Q: A tryptophan followed by a pair of glycines sits in a loop at this site on the target, a DUF6892 domain-containing protein from Streptomyces. The sequence may represent just one domain.

The target sequence is: MAAFKDFNLKLVVIDVLMYRQGLLTPAFDLDTRMRERGIEIPAVYVLENDIDDEILDESRTFFEELVIADELLAEVDLLCFDAGQEIYRHCAPAWGGEDDLFDIRSLDDLALLPNLKRVTAVHDGVLVAPGKWETFAARGIEAS

The 64-residue minibinder starts as: SVIEIPFLFEDVDEDGNEYYFDVRIYIDKKGNIYIIIRGSKGKLDDEIEELILERAAEKVEEAQ

Structure prediction before any mutation:
Amino acid sequence: MAAFKDFNLKLVVIDVLMYRQGLLTPAFDLDTRMRERGIEIPAVYVLENDIDDEILDESRTFFEELVIADELLAEVDLLCFDAGQEIYRHCAPAWGGEDDLFDIRSLDDLALLPNLKRVTAVHDGVLVAPGKWETFAARGIEAS
Amino acid sequence: SVIEIPFLFEDVDEDGNEYYFDVRIYIDKKGNIYIIIRGSKGKLDDEIEELILERAAEKVEEAQ
Repeated sequence: MAAFKDFNLKLVVIDVLMYRQGLLTPAFDLDTRMRERGIEIPAVYVLENDIDDEILDESRTFFEELVIADELLAEVDLLCFDAGQEIYRHCAPAWGGEDDLFDIRSLDDLALLPNLKRVTAVHDGVLVAPGKWETFAARGIEAS
Repeated sequence: SVIEIPFLFEDVDEDGNEYYFDVRIYIDKKGNIYIIIRGSKGKLDDEIEELILERAAEKVEEAQ
């Protein structure tokens, strides 16, 4: 059973499988979970409590503990590193996209994605791993 | 109840720099307005923020 070394890269993989493709179910829905706790607007809650600059503990625990079958990882042929992805609203609902909270600093976990063919938002997104363009080129992955 | 109004803000400045922000407006039960701005392209400087807030005010008026 393979484990991700970079949590923030794991989040991008989960975004594809859970929110874009719907293959990884049931989806984590922060709004539903916090409404059950009496919190109607998660983004307002984190701002009012000065925790808007961190990943919520509930979200971190869920995604860190999530096990992704190798068969699902093999379905991932595209990753997008854009800061606008759905998963970030489920982790930090008032995140502004301008700090390093979700920065991906290692691509070692690409070894877990045998069918990855394309990546996007490499320059302007959350991916900051050194040598990223060379890494994609060496693996035959189309990068833009 | 709580009102959520999403919109995308896009702009290009005089130098050709592109701006793209995912904006969400929340209006709580008391009528307080919160604006959450998440950028995916371009820097959120004072001029861009002012334009976003102007557009947000229009969205709130449209929802009234």

How should I read the comparisons?

A: All structures and outcomes here are computed predictions, not measurements, and real binding may differ. Each variant is compared with the parent sequence, meaning the best design up to that point.

Q: What does F21Y do? The binder's Phe21, on strand 2, only grazes target Glu98.

A: Predicted binding is essentially unchanged, so Phe21 stays. Tyrosine makes no lasting contact with the target, which suggests that its added hydroxyl has no partner there.

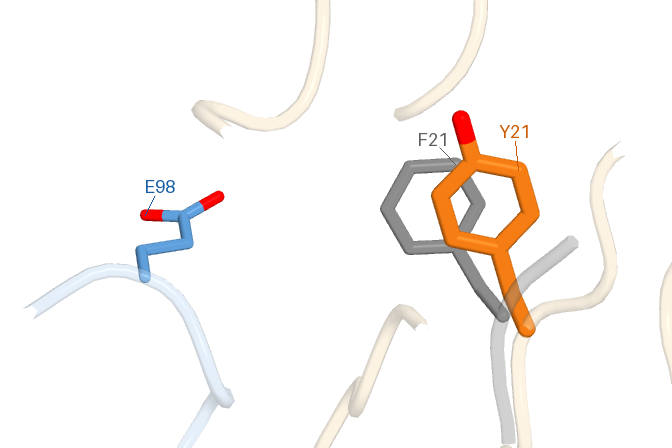
F21Y beside target Glu98, with the old side chain in gray, the new one in orange and target residues in blue. Here and below, any dashes link polar atoms that lie close in one sampled model; the discussion ignores those that don't recur across predictions.

Q: And R38P, on strand 3? Binder Arg38 hydrogen-bonds to the backbone of target Gly84 and lies against Gly84, Trp95, Gly96 and the similarly charged Arg89.

A: This variant ranks worse and is set aside. It cannot be placed reliably on the target. Proline removes the long hydrogen-bonding side chain and also lacks a backbone NH, so it may disturb the strand as well.

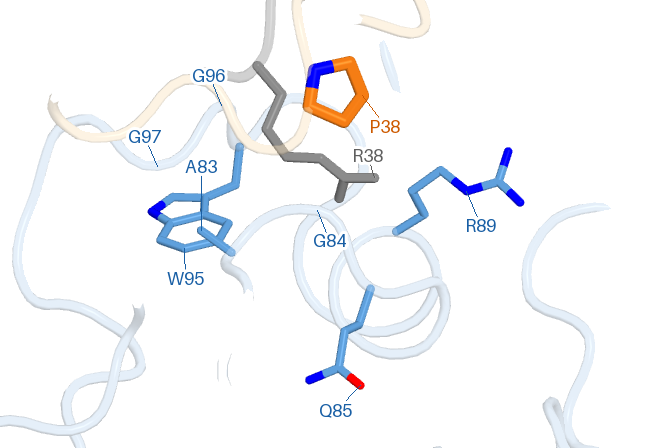
R38P among target residues including Gly84, Arg89, Trp95 and Gly96.

Q: On the same strand, Ile36 rests against target Ala43 and Ala94. How does I36F fare?

A: It is predicted to boost binding, and Phe36 enters the parent sequence. The ring keeps both alanine contacts and also reaches Val44 and Leu47 on a target helix. It probably fills this hydrophobic patch more completely than isoleucine does.

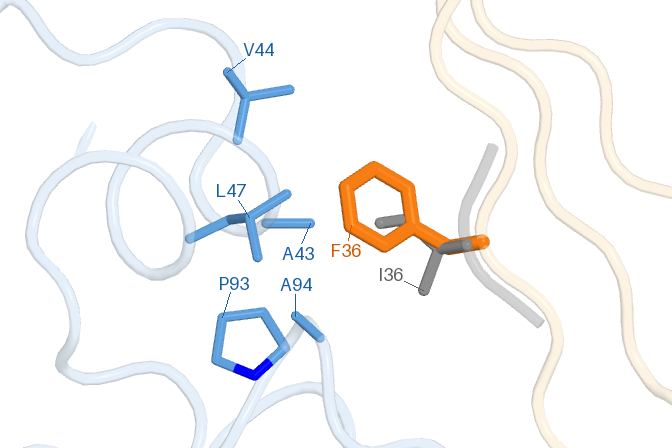
I36F with target Ala43, Val44, Leu47, Pro93 and Ala94.

Q: What about G39R? Binder Gly39, also on strand 3, forms a backbone-to-backbone hydrogen bond with target Gly96.

A: Predicted binding is improved, and Arg39 is carried forward. It preserves that bond, adds hydrogen bonds to the backbones of target Gly97 and Asp124, and leans on Glu98. Binder Arg38 loses a bond to the backbone of target Ala83, but a long, positive side chain in these acidic surroundings seems to outweigh that.

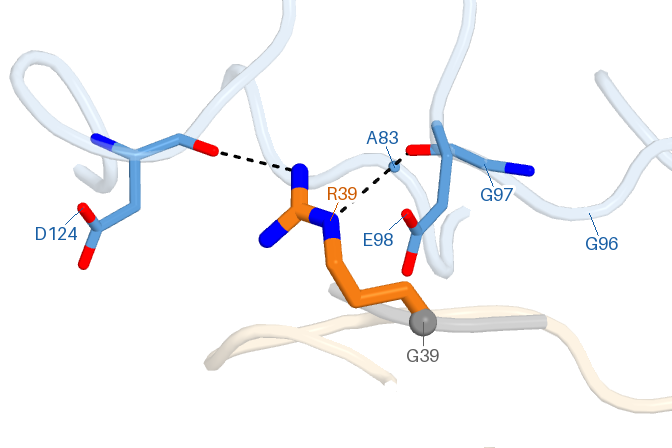
G39R with target Ala83, Gly96, Gly97, Glu98 and Asp124.

Q: Lys43, in a binder loop, has no consistent partner on the target. What happens with K43H?

A: The ranking hardly moves, and the parent sequence keeps lysine. Histidine does form a hydrogen bond with target Glu98. Such a bond may gain little if it merely replaces bonds to water.

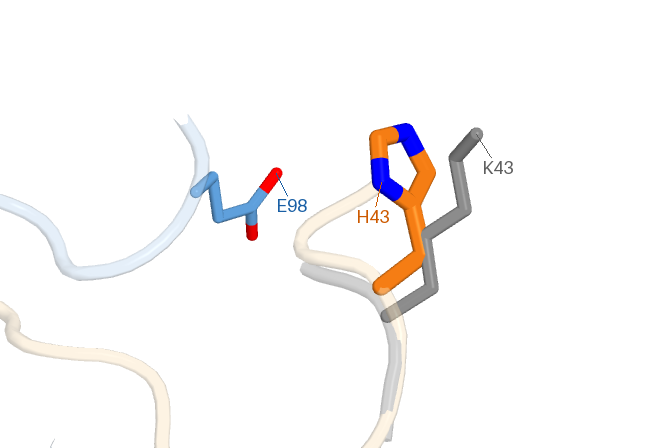
K43H near target Glu98.

Q: How does R38L compare? Here binder Arg38 still bonds to the target's Gly84 backbone and touches Gly84, Trp95 and Gly96, with Arg89 nearby.

A: It is expected to hurt badly, so arginine stays. No dependable bound arrangement emerges. Leucine suits a strand much better than proline, so the common problem is probably the loss of arginine's reach and hydrogen-bond donors. Removing a positive charge near target Arg89 does not appear to compensate.

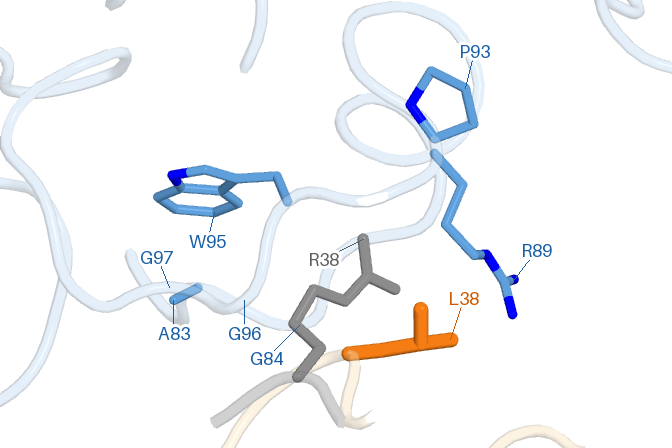
R38L among target residues including Ala83, Gly84, Arg89, Trp95 and Gly96.

Q: What of I35V? Binder Ile35 is on strand 3 but makes no sustained contact with the target.

A: The variant ranks about level with the parent sequence, which retains Ile35. Valine does not engage the target either. Side chains alternate sides along a strand, so this one likely points away from the face bearing binder Phe36.

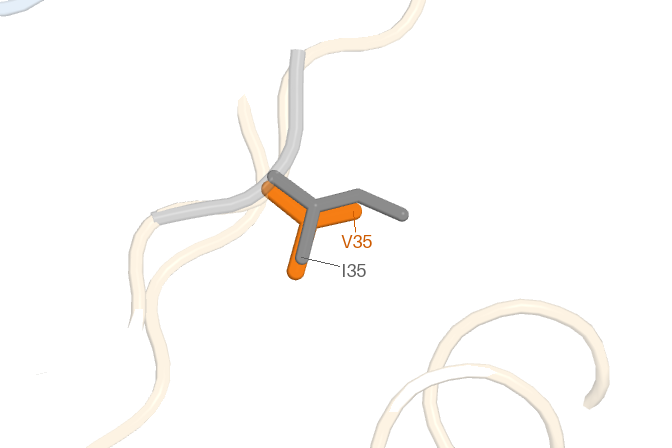
I35V, with no target residue close enough to be drawn.

Q: Farther along that strand, Lys41 just brushes target Asp124. What does K41R do?

A: It leaves predicted binding much as it is, and is not adopted. Arginine makes the same marginal contact, so swapping one long cation for another seems to offer the target nothing new.

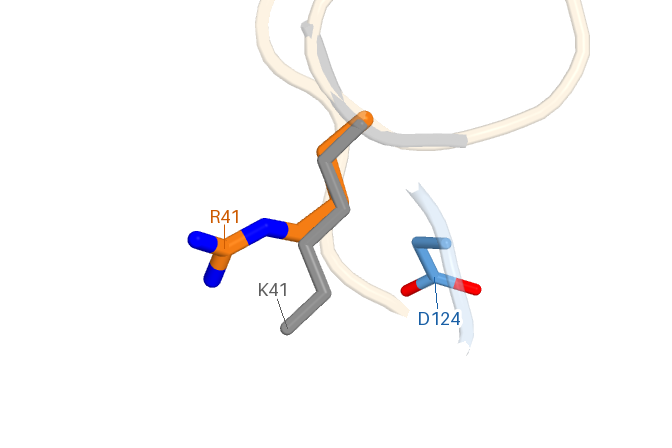
K41R beside target Asp124.

Q: Binder Phe36 touches target Ala43, Val44, Leu47 and Ala94. What follows from F36V?

A: Predicted binding is sharply reduced, and Phe36 remains. Of those partners, valine keeps only Ala94. Binder Tyr26 picks up a contact with target Ala43, but the short valine presumably leaves too much of the patch uncovered.

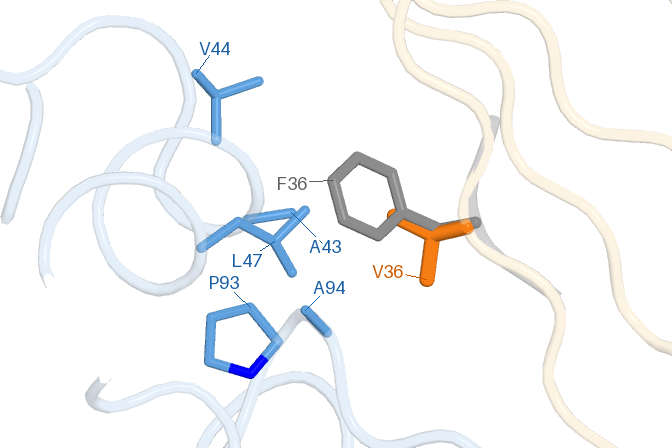
F36V with target Ala43, Val44, Leu47, Pro93 and Ala94.

Q: On binder strand 2, Arg24 lies against target Arg89, putting like charges close together. How does R24W rank?

A: Far worse, so it is dropped. The prediction gives no trustworthy placement from which to read new contacts. A bulky, rigid ring may fit poorly where a flexible arginine lies, though the contacts do not establish the cause.

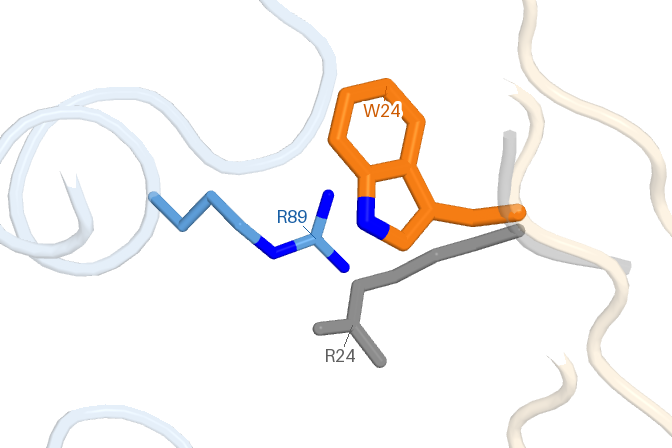
R24W beside target Arg89.

Q: And D28L? Binder Asp28, on strand 2, has only a glancing contact with target Ile41.

A: This edit is predicted to diminish binding and is not kept. Leucine is just as peripheral to Ile41. Elsewhere, binder Tyr34 gains contact with target Leu47 and a hydrogen bond to Glu48, while binder Arg38 gains a bond to the target's Trp95 backbone and stops resting on Gly84. These mixed shifts do not readily explain the decline.

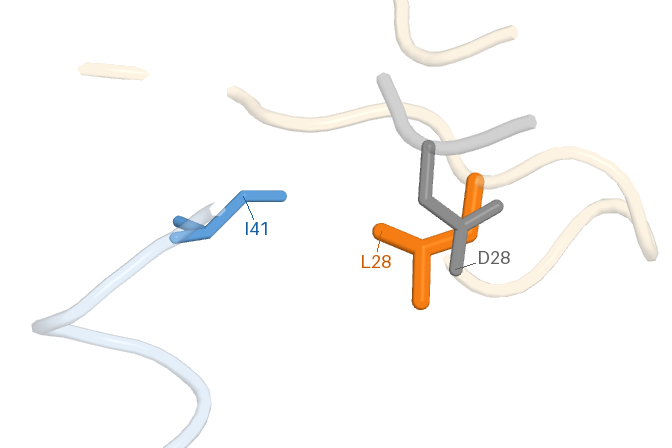
D28L near target Ile41.

Q: Binder Asp22, on strand 2, forms a salt bridge with target Arg89 in the starting design but has no stable contact in the current parent sequence. What does D22N do?

A: It is expected to help, and Asn22 joins Phe36 and Arg39 in the parent sequence. Asparagine itself only skims target Gly84. However, binder Arg38 regains its bond to the target's Ala83 backbone and no longer sits close to Arg89, while binder Arg39 loses its bond to the backbone of target Asp124. The benefit may be indirect, with the neutral amide letting Arg38 settle more favorably.

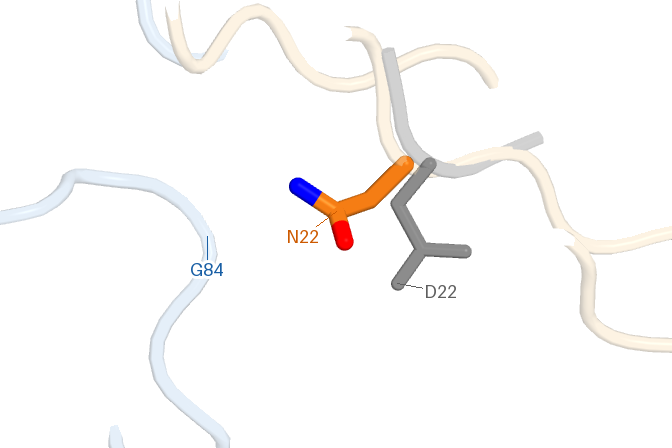
D22N near target Gly84.

Q: What about R24G? Binder Arg24 still lies alongside the positive side chain of target Arg89.

A: Predicted binding is greatly reduced, and Arg24 stays. The variant has no convincing position on the target. Since both tryptophan and glycine remove the like-charge pairing and both rank far worse, arginine probably supplies useful packing or supports the binder's own sheet.

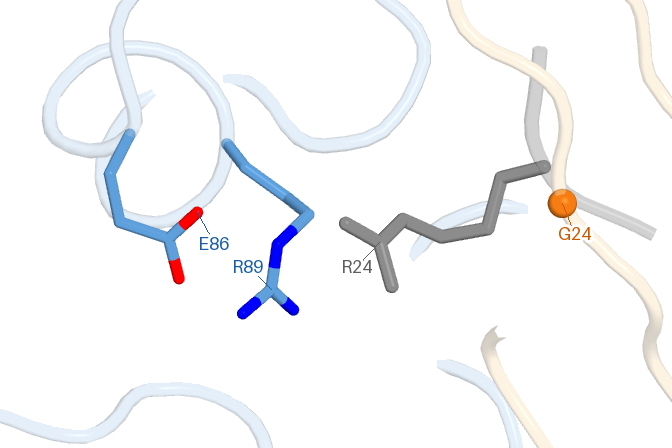
R24G, laid onto the earlier design's pose, with target Glu86 and Arg89.

Q: How does D28W fare, given that binder Asp28 scarcely reaches target Ile41?

A: It ranks far worse, leaving Asp28 in place. Tryptophan does press against target Glu40 and Ile41, but salt bridges disappear between binder Lys29 and target Glu40 and between binder Lys41 and target Asp124. Binder Arg38 also loses a bond to the target's Gln85 backbone. Taken with the leucine variant, this hints that a small polar residue here helps maintain the binder's local shape or alignment.

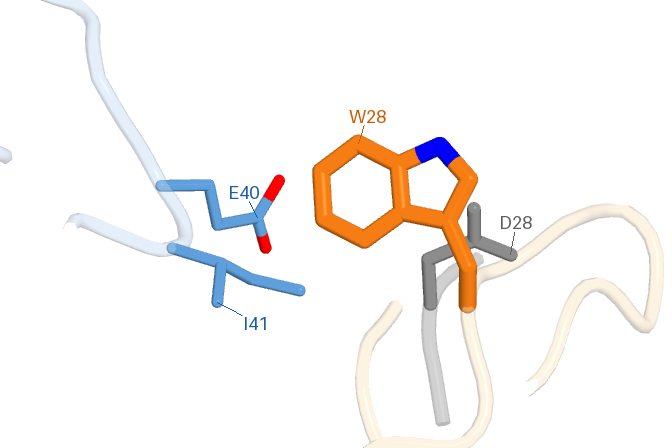
D28W with target Glu40 and Ile41.

Q: What happens with F36L, where the binder's ring spans target Ala43, Val44, Leu47 and Ala94?

A: The edit is expected to hurt and is passed over. Leucine holds both alanines but misses Val44 and Leu47, and binder Arg38 loses its packing against target Gly84. Hydrophobic character alone seems insufficient without the ring's reach.

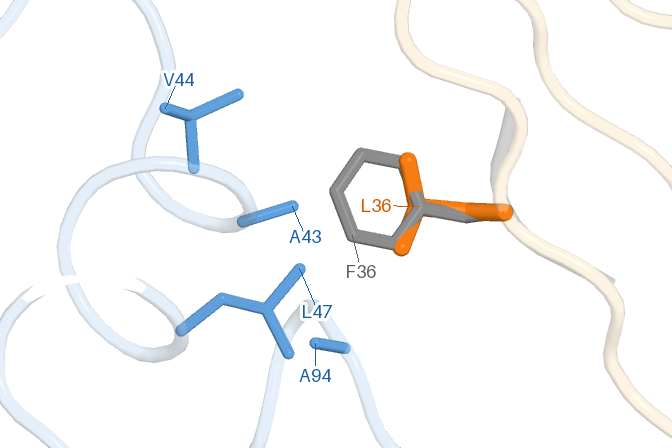
F36L with target Ala43, Val44, Leu47 and Ala94.

Q: And F36H, replacing the phenylalanine on that same patch?

A: It is predicted to diminish binding severely, so Phe36 is retained. Histidine touches target Ala94 and hydrogen-bonds to the backbones of Ala94 and Trp95, but gives up the helix contacts, although binder Tyr26 now meets target Ala43. A smaller, polar ring apparently cannot repay the lost hydrophobic packing with hydrogen bonds.

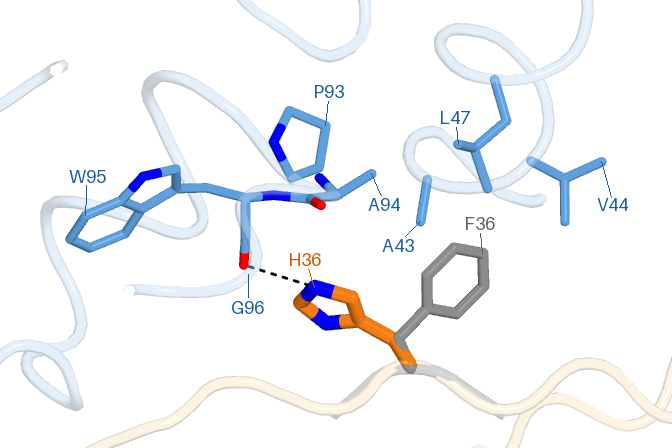
F36H among target residues including Ala43, Val44, Leu47, Ala94 and Trp95.

Q: Lys29, in a binder loop, lies against target Glu40 and forms a salt bridge with it. What does K29M do?

A: The variant ranks much worse, and lysine is kept. Methionine finds no regular partner. The backbones of binder Lys41 and Gly42 gain hydrogen bonds to target Asp82, while binder Ser40 loses its bond to Asp82 and binder Arg38 loses its bond to the target's Gly84 backbone. Methionine is similar in length but uncharged, so the missing salt bridge is the likeliest cause.

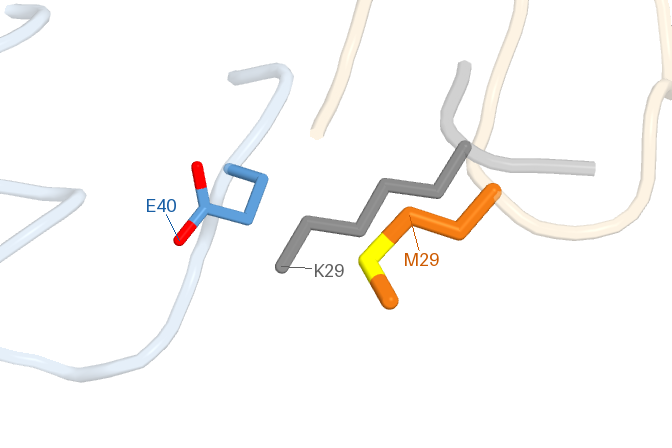
K29M beside target Glu40.

Q: Which design ranks best overall?

A: The one combining I36F, G39R and D22N. It ranks far better than the start, and its interface is predicted with confidence.

Its sequence is: SVIEIPFLFEDVDEDGNEYYFNVRIYIDKKGNIYIFIRRSKGKLDDEIEELILERAAEKVEEAQ

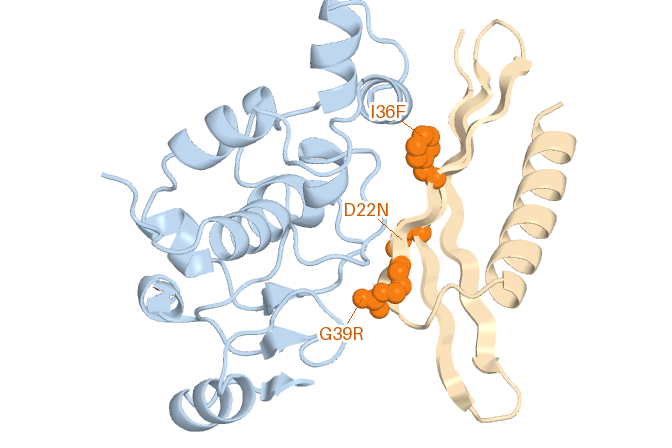
The whole final complex, with the target in pale blue, the binder in pale orange and side chains that differ from the start as orange spheres.

Q: What does this target want from a binder?

A: The predictions favor an interface built around strand 3. Binder position 36 does best with a large, nonpolar aromatic ring that bridges target Ala43, Val44, Leu47 and Ala94. Nearby, binder Val2, Tyr26 and Tyr34 cover target Ile41.

Against the target's loops, they favor long hydrogen-bond donors. Binder Arg38 bonds to the backbones of target Ala83, Gly84 and Gln85 while lying on Trp95, and binder Arg39 pairs its backbone with target Gly96 and its charge with Glu98. Other acidic residues have partners too: target Glu40 with binder Lys29, target Asp82 with binder Ser40, and target Asp124 with binder Lys41.

On binder strand 2, the predictions prefer neutral Asn22 and the retention of Arg24 and Asp28, whose value is not obvious from their contacts. They argue against smaller or polar side chains at binder position 36, hydrophobic ones at 28, losing the charge at 29, and replacing Arg24 or Arg38 merely because a target arginine is close.